# Substitutions in a nanobody designed against Cupin

The target is Cupin, possibly a single domain of it: MKQVYKASEYDYLNVLEGIKRKTLVFGSNSLMTEFRLEKGKNLPLHRHSNEQTGYLISGHIILNIDGQNFEMHAGDSWCIPGDTEHGAEIIENSIAIEVFCPVREDYLLGRSL

The starting nanobody, numbered sequentially rather than by an antibody scheme: QVQLVESGGGLVQAGGSLRLSCAASGLTDNYGYMAWFRRAPGKEREFVAAIFPFFGTTYYADSVKGRFTISRDHAKNTVSLQMNSLRPEDTAVYYCAAEGNDGLFGEEDEKSYDYWGQGTRVTVSA

Modelled complex:
């Protein structure tokens, strides 16, 4: 398992229109991703078993967690427990880091093992 | 081209057992999530069980926990669903599904799955 990943090694994957994701690094227990979020798009409500922690590098989003909305600005962070419905409205072009525990194994697709 | 073919459906009495199998071809061997969904007459398709490829982690709908077991033979690219203690409410067409591309959605959401089999009918008589 590779321990160090450089920023230029992998390209972004399109998740939805205007929403891109890149798996940055992973270990046996966790997986770190970067999301690029285009102004005016929405992340529809969804859930998954993985706990998700995030950090907004830049931009402005409205994060919905279990039906409650939170305004997120650069520097803000969140924790979404496993199996908790969540989504987001993208107010400005945004970049976020998301960490999943345990590893979100579907995010390993297209990666060399 | 990805193809999923279900087998093992049929008629069984309540309390009985049945084993479904899904043969996959054309999938990338290292990564694909696989799952079973079902559609009862007059109802929407619902999640039954999923198996994650890397660690073999399994997840089940509450209605089948303790009765159904999903398993995967990675070498043969097959997934099976062992259904025990069957009830008339388990009557449905059962679909095998596989994830092909990265997505947003979780393991229980049918939007996570890009490939679907034709389904196999399971009928549980009282």
């Amino acid at each position: 398992m590779k321990q160090v990943y450089k920023a230029s090694e992998y390209d972004y994957l399109n998740v939805l229109e205007g929403i891109k994701r890149k798996t940055l690094v992973f270990g046996s227990n966790s997986l770190m991703t970067e999301f690029r979020l285009e102004k005016g798009k929405n992340l529809p409500l969804h859930r998954h078993s993985n706990e998700q922690t995030g950090y907004l590098i830049s931009g402005h989003i409205i994060l919905n967690i279990d039906g409650q909305n939170f305004e997120m600005h650069a520097g803000d962070s969140w924790c979404i427990p496993g199996d908790t419905e969540h989504g987001a409205e993208i107010i400005e072009n945004s970049i976020a880091i998301e960490v999943f525990c345990p590893v979100r194994e579907d995010y390993l697709l297209g990666r060399s093992l | 081209q990805v193809q999923l073919v279900e087998s093992g459906g049929g008629l069984v009495q309540a309390g009985g057992s049945l084993r479904l199998s899904c043969a996959a071809s054309g999938l990338t061997d290292n990564y694909g999530y696989m799952a079973w969904f079902r559609r009862a007459p007059g109802k929407e398709r619902e999640f039954v069980a999923a198996i994650f490829p890397f660690f073999g982690t399994t997840y089940y709908a509450d209605s089948v926990k303790g009765r159904f077991t999903i398993s995967r033979d990675h070498a043969k690219n097959t997934v099976s669903l062992q259904m025990n203690s069957l009830r008339p409410e388990d009557t449905a067409v059962y679909y095998c599904a596989a994830e092909g591309n990265d997505g947003l959605f979780g393991e229980e959401d049918e939007k996570s799955y890009d490939y679907w089999g034709q389904g196999t009918r399971v009928t549980v008589s009282a």

Every structure and outcome here comes from computational prediction, and none from a laboratory measurement.

## 1. Y31L/G103W

What does Y31L/G103W do to binding?

Prediction: Reduced binding. In the starting nanobody, which remains the working design, CDR1 Tyr31 grazes target Leu109 and the backbone of CDR3 Gly103 hydrogen-bonds to target Tyr107. The mutant cannot be placed reliably. Tryptophan may crowd a site that suits glycine, although either substitution could be responsible.

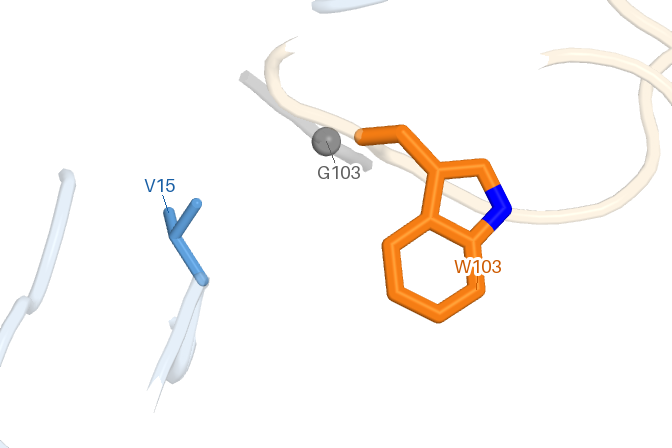
G103W near target Val15, with the old residue gray, the new one orange and the target blue. Here and below, any dashes link polar atoms that lie close in one sampled model; only those that persist from model to model count as bonds in the text.

## 2. F55E/G103A

Is F55E/G103A favourable or unfavourable for binding?

Prediction: Unfavourable. CDR2 Phe55 rests against target Glu105 and hydrogen-bonds to it through the backbone, while binder Gly103 bonds to target Tyr107. No dependable pose emerges for the mutant. A glutamate beside target Glu105 plausibly brings repulsion, and alanine may restrict the CDR3 backbone.

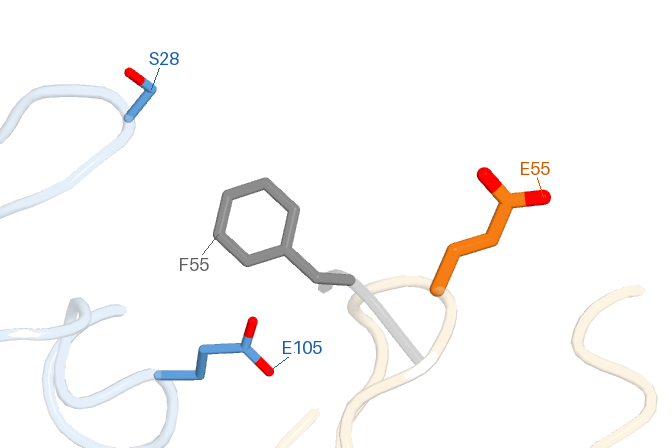
F55E laid onto the working design's pose, with target Ser28 and Glu105.

## 3. E107K

For binding, is E107K an improvement or a regression?

Prediction: A regression. CDR3 Glu107 hydrogen-bonds to target Ser49 but lies near the similarly charged target Asp83. Lysine should suit that acid, yet the mutant's placement is uncertain. Losing the serine bond may outweigh any benefit from reversing the charge.

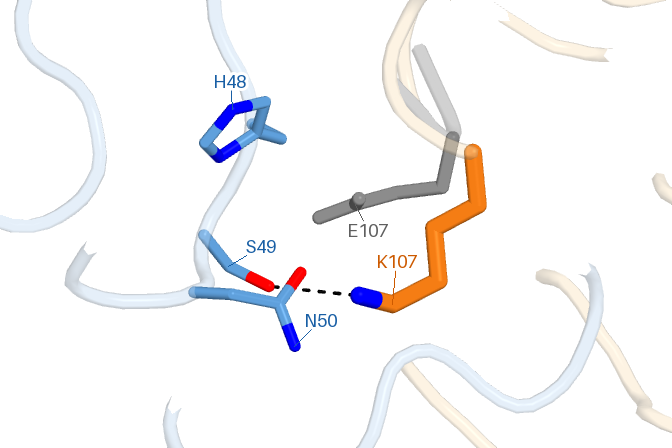
E107K beside target His48, Ser49 and Asn50.

## 4. P53A/F54N

Does P53A/F54N make the nanobody less effective at binding?

Prediction: Yes, less effective. In CDR2, Pro53 only brushes target Glu105, whereas Phe54 makes a backbone hydrogen bond to it and lies against target Glu105, Leu108 and Leu113. The mutant has no convincing pose. Asparagine is probably a poor partner for leucines, and removing proline may also loosen the loop.

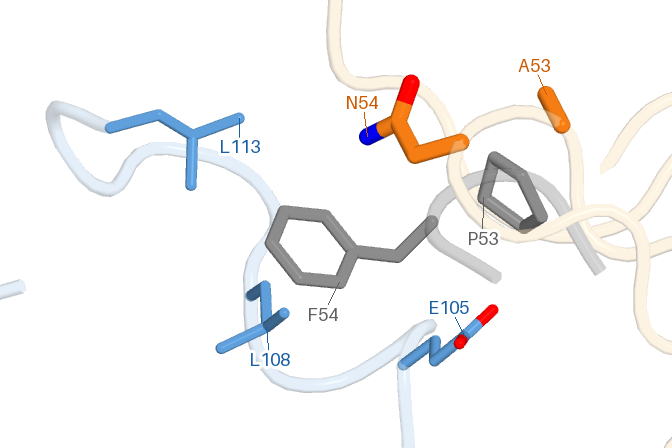
P53A/F54N laid onto the working design's pose, with target Glu105, Leu108 and Leu113.

## 5. G106H

How does G106H affect binding?

Prediction: Binding is reduced. CDR3 Gly106 forms a backbone-to-backbone hydrogen bond with Arg47 in a target loop. With histidine, the complex cannot be modelled confidently. Such a close approach between main chains may leave little room for a ring.

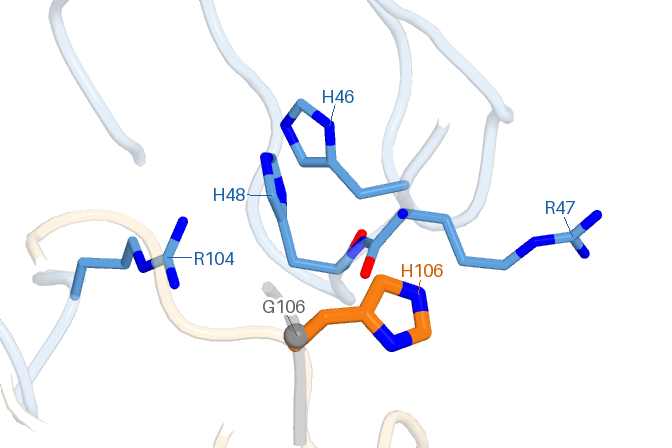
G106H laid onto the working design's pose, with target His46, Arg47, His48 and Arg104.

## 6. K111R

Does K111R count as favourable or unfavourable for binding?

Prediction: Strongly favourable. CDR3 Lys111 has no steady partner, but arginine hydrogen-bonds to the backbone of target Leu45. Its guanidinium group offers longer reach and several donors, which may help anchor CDR3 to this target loop.

Elsewhere, binder Thr57 gains a hydrogen bond to target Glu105, and binder Gly103 switches its backbone bond from target Tyr107 to Arg21. Binder Leu104 trades target Pro44 for Val15, and binder Asp102 eases away from target Arg21. K111R enters the working design.

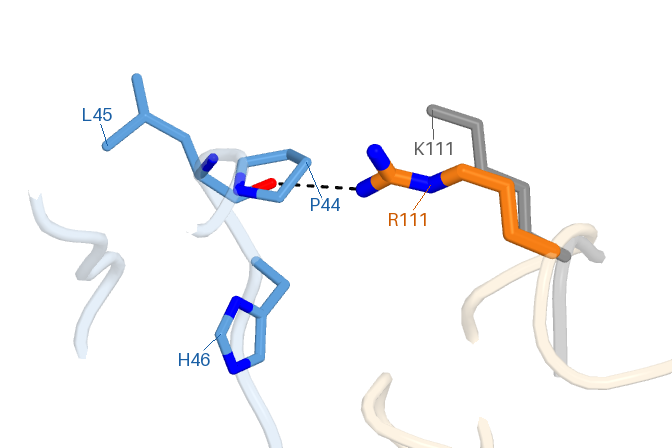
K111R beside target Pro44, Leu45 and His46.

## 7. Y33T/F54L

Is Y33T/F54L an improvement or a regression over the working design?

Prediction: A regression. CDR1 Tyr33 lies against Asp106 in a target helix, which the shorter threonine hardly reaches. Binder Leu54 keeps phenylalanine's contact with target Leu108 and adds packing and a backbone bond to target Glu105, which binder Pro53 now also contacts. The lost tyrosine ring looks the likelier cost, though it is not tested alone.

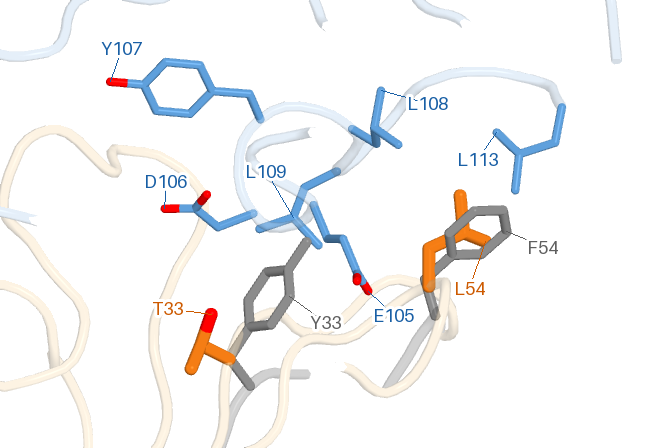
Y33T/F54L with target Glu105, Asp106 and Leu108.

## 8. T57E/D102L

Does T57E/D102L leave the binder less effective?

Prediction: Yes, it binds less effectively. CDR2 Thr57 hydrogen-bonds to target Glu105, and glutamate replaces that bond with two neighbouring negative charges. In CDR3, Asp102 skims target Val15 and Arg21, while leucine settles against target Leu13. That hydrophobic contact apparently fails to offset the repulsion.

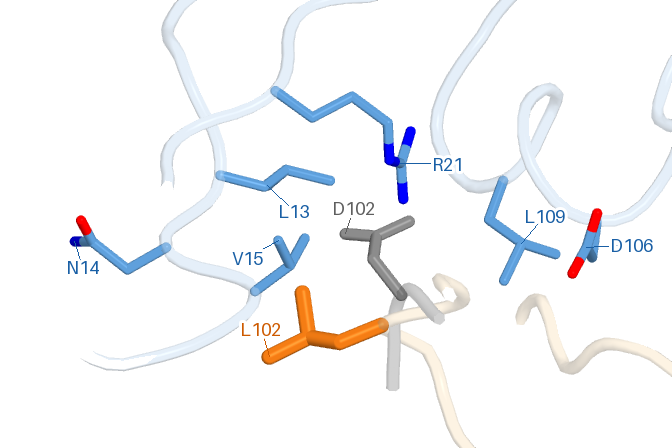
D102L with target Leu13, Val15 and Arg21.

## 9. L104W/E107T

What is the consequence of L104W/E107T for binding?

Prediction: Greatly reduced binding. CDR3 Leu104 nestles among the target's strand residues Val15, Leu16, Phe35 and Leu43, with a backbone bond to target Arg104. Binder Glu107 bonds to both the backbone and side chain of target Ser49. The mutant finds no reliable pose. Tryptophan may overfill the hydrophobic site, and threonine may fall short of the serine.

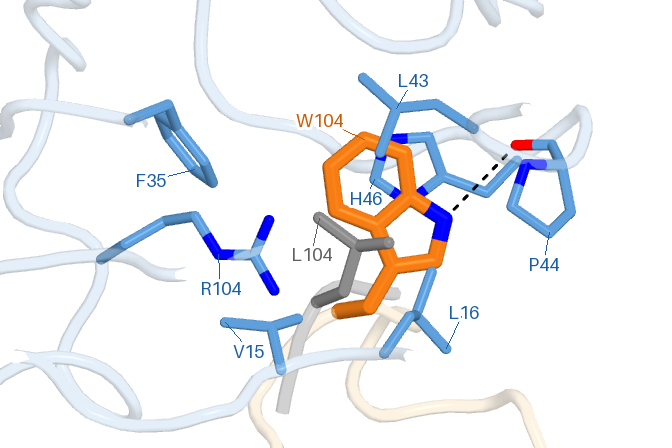
L104W among target Val15, Leu16, Phe35 and Leu43.

## 10. E107Y

Is E107Y favourable or unfavourable for binding?

Prediction: Strongly unfavourable. Tyrosine removes the negative charge near target Asp83, but also the carboxylate through which binder Glu107 holds target Ser49. The mutant's position on the target is unresolved, suggesting that this working design depends on those hydrogen bonds.

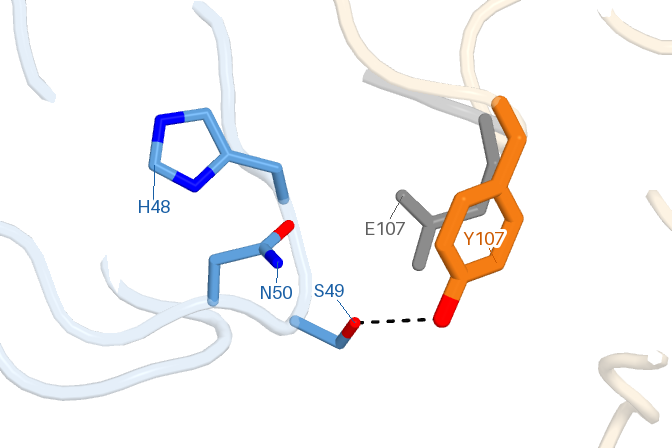
E107Y beside target His48, Ser49 and Asn50.

## 11. D102L/R111K

Does D102L/R111K bring an improvement or a regression in binding?

Prediction: A large regression. Binder Asp102 touches target Val15 and Arg21 only lightly, whereas binder Arg111 bonds to the backbone of target Leu45. The mutant cannot be placed with confidence. The return to lysine is the likelier cause, since it undoes mutant 6 and Leu102 still permits a pose in mutant 8.

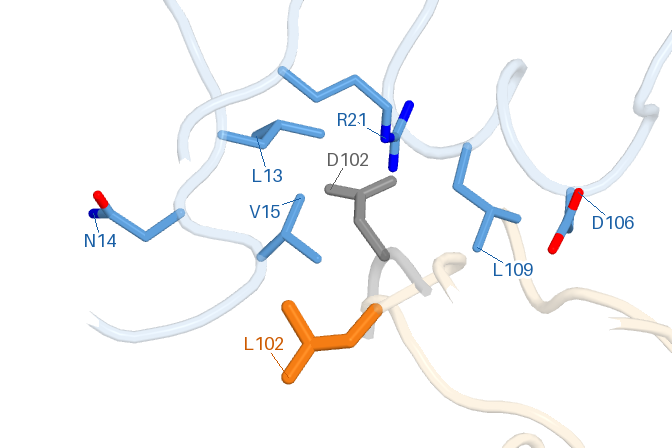
D102L near target Leu13, Val15 and Arg21.

## 12. G103V/R111L

Is the nanobody less effective at binding with G103V/R111L?

Prediction: Yes, far less effective. The backbone of binder Gly103 bonds to target Arg21, and binder Arg111 to the backbone of target Leu45. No trustworthy pose remains. Leucine's side chain cannot donate a hydrogen bond, and branched valine may distort CDR3, so both could contribute.

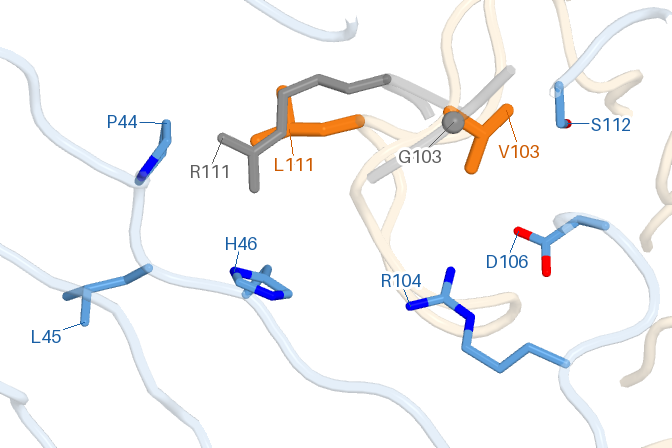
G103V/R111L with target Leu45, His46, Arg104 and Asp106.

## 13. Y33H/F52K

What happens to binding with Y33H/F52K?

Prediction: Reduced binding. Binder His33 still lies against target Asp106, and CDR2 Lys52 against target Glu105, as their predecessors do. Binder Pro53 and Phe54 gain contacts with target Glu105, and binder Tyr59 bonds to target Ser49.

However, the binder loses the Thr57 bond to target Glu105, the Gly103 bond to target Arg21 and the Leu104 contact with target Val15. These losses may outweigh any attraction to the acidic helix.

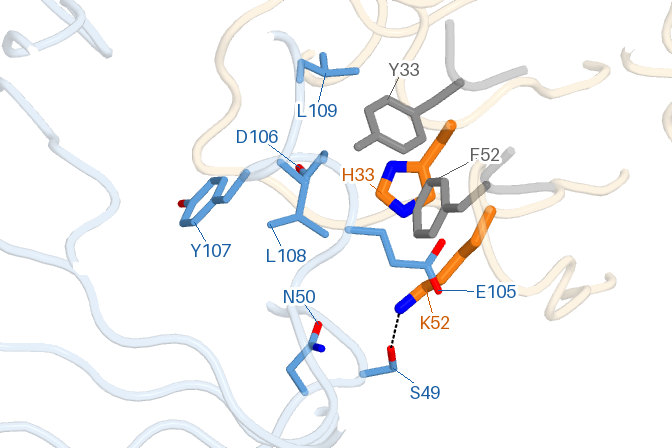
Y33H/F52K with target Ser49, Glu105 and Asp106.

## 14. G100M/D102Y

Is the effect of G100M/D102Y on binding favourable or unfavourable?

Prediction: Unfavourable. CDR3 Gly100 brushes target Leu109, while methionine finds no lasting partner. Binder Tyr102 exchanges aspartate's faint contacts for packing against target Leu13 and Leu109. Meanwhile, binder Gly103 shifts its bond from target Arg21 to Tyr107, and binder Leu104 leaves target Phe35 for His46. The added bulk may draw CDR3 out of its hydrophobic seat.

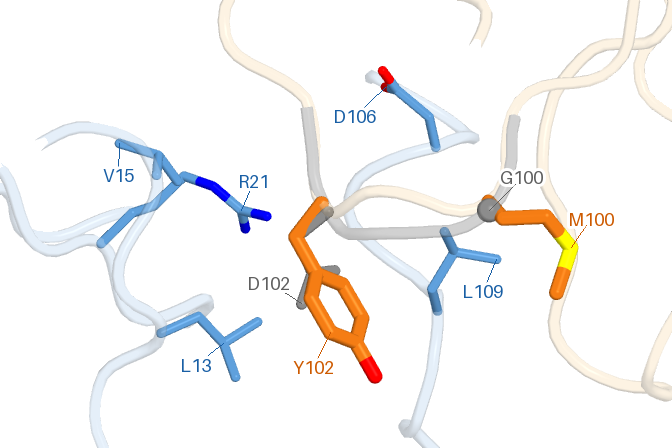
G100M/D102Y with target Leu13, Arg21 and Leu109.

## 15. Y33D/D102T

In binding terms, is Y33D/D102T an improvement or a regression?

Prediction: A regression. Binder Asp33 puts a negative charge beside target Asp106, where tyrosine provides packing, so repulsion is a plausible cause. Binder Thr102, like the aspartate, only skims the target strands. Binder Phe54 gains contacts, but binder Leu104 again trades target Phe35 for His46, and binder Glu107 loses its bond to the backbone of target Ser49.

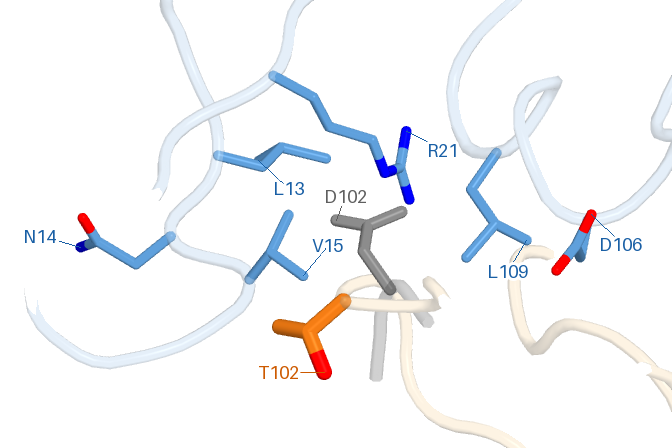
D102T with target Asn14, Val15 and Arg21.

## 16. N101I/D109N

Does N101I/D109N make binding less effective?

Prediction: Yes, much less effective. In CDR3, Asn101 grazes target Leu109 and Asp109 grazes target His46, yet the mutant has no dependable pose. These slight contacts do not explain so large a loss. One or both residues may help shape the loop.

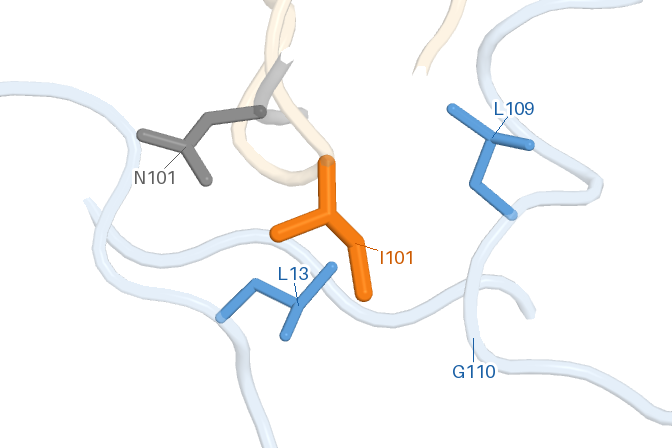
N101I near target Leu13, Leu109 and Gly110.

## 17. D102Y/E107S

How does binding respond to D102Y/E107S?

Prediction: It is greatly reduced. Binder Asp102 makes marginal contact with target Val15 and Arg21, while binder Glu107 hydrogen-bonds to target Ser49. The mutant's placement is uncertain. Tyr102 allows a pose in mutant 14, so suspicion falls on the short Ser107, which may be unable to preserve those bonds.

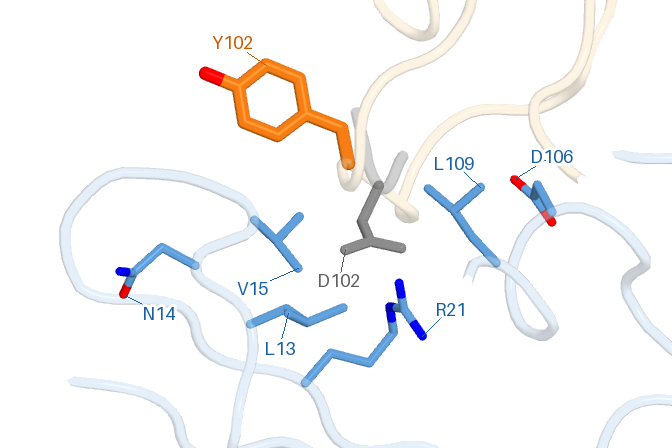
D102Y near target Leu13, Val15 and Arg21.

## 18. F54L/L104F

Is F54L/L104F favourable or unfavourable for binding?

Prediction: Favourable. Binder Phe104 keeps leucine's contacts with target Val15, Leu16, Phe35 and Leu43 and its backbone bond to target Arg104. It adds packing against target His46 and a backbone bond to target Tyr107. Binder Leu54 gives up target Leu108 and only brushes Leu113, and binder Gly106 loses its bond to target Arg47.

A phenyl ring probably fills the hydrophobic site better, although the pairing prevents firm credit. Both substitutions join K111R in the working design.

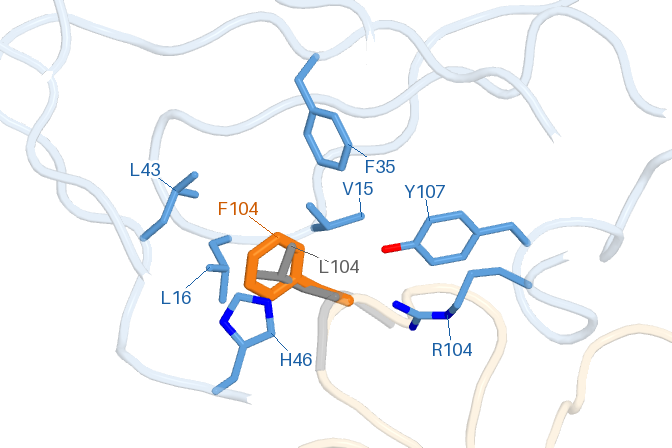
L104F among target Val15, Leu16, Phe35, Leu43 and His46.

## 19. T57S/E107Y

Is T57S/E107Y an improvement or a regression for binding?

Prediction: An improvement. Binder Ser57 retains threonine's hydrogen bond to target Glu105, which now also accepts bonds from binder Tyr33 and Tyr59. Binder Tyr107 removes a negative charge near target Asp83 but gives up the bonds to target Ser49, scarcely touching it. Binder Phe105 loses its backbone bond to target Arg104.

E107Y alone fares badly in mutant 10. Here, T57S or the inherited F54L/L104F may make the Ser49 bonds dispensable. Both new substitutions are kept.

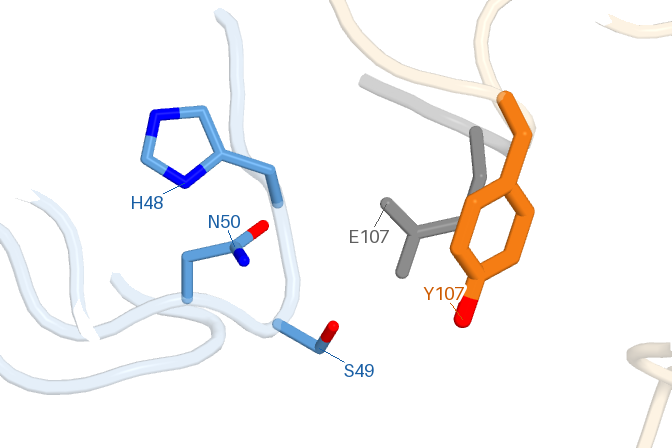
E107Y with target His48, Ser49 and Asn50.

## The resulting design

The best design carries F54L/T57S/L104F/E107Y/K111R. It is predicted to bind far better than the starting nanobody, with moderate confidence in the modelled interface.

Its sequence: QVQLVESGGGLVQAGGSLRLSCAASGLTDNYGYMAWFRRAPGKEREFVAAIFPLFGSTYYADSVKGRFTISRDHAKNTVSLQMNSLRPEDTAVYYCAAEGNDGFFGYEDERSYDYWGQGTRVTVSA

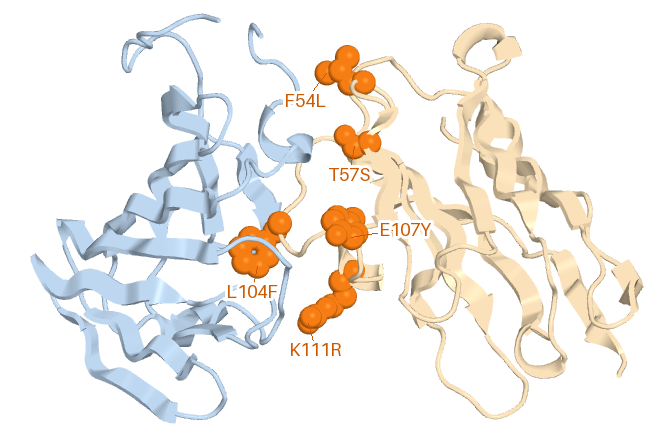
The final complex, with the target pale blue, the binder pale orange and the side chains of F54L/T57S/L104F/E107Y/K111R as orange spheres.

## What this target wants from a binder

The predictions favour a CDR3 anchored in two places. Binder position 111 prefers arginine, which bonds to the backbone of target Leu45 and is the only gain traced to a single substitution. Position 104 needs a hydrophobic side chain among target Val15, Leu16, Phe35 and Leu43: phenylalanine features in the best design, while tryptophan may be too large. Beside it, binder Phe105 rests against target Leu16, Pro44 and His46.

At the target's acidic helix, the models favour neutral hydrogen-bond donors and aromatic rings. Binder Tyr33, Ser57 and Tyr59 bond to target Glu105, while binder Tyr33, Phe52 and Phe55 supply packing. Every mutant placing an acid at binder position 33, 55 or 57 is predicted to bind less well.

The predictions also favour keeping binder Gly103 and Gly106 and leaving the Asn101 and Asp109 pair alone, and no mutant replacing Asp102 improves on its parent. Binder position 107 depends on context: replacing glutamate is tolerated only alongside other changes at the interface, so a substitution that fails in one design can merit another test in a later one.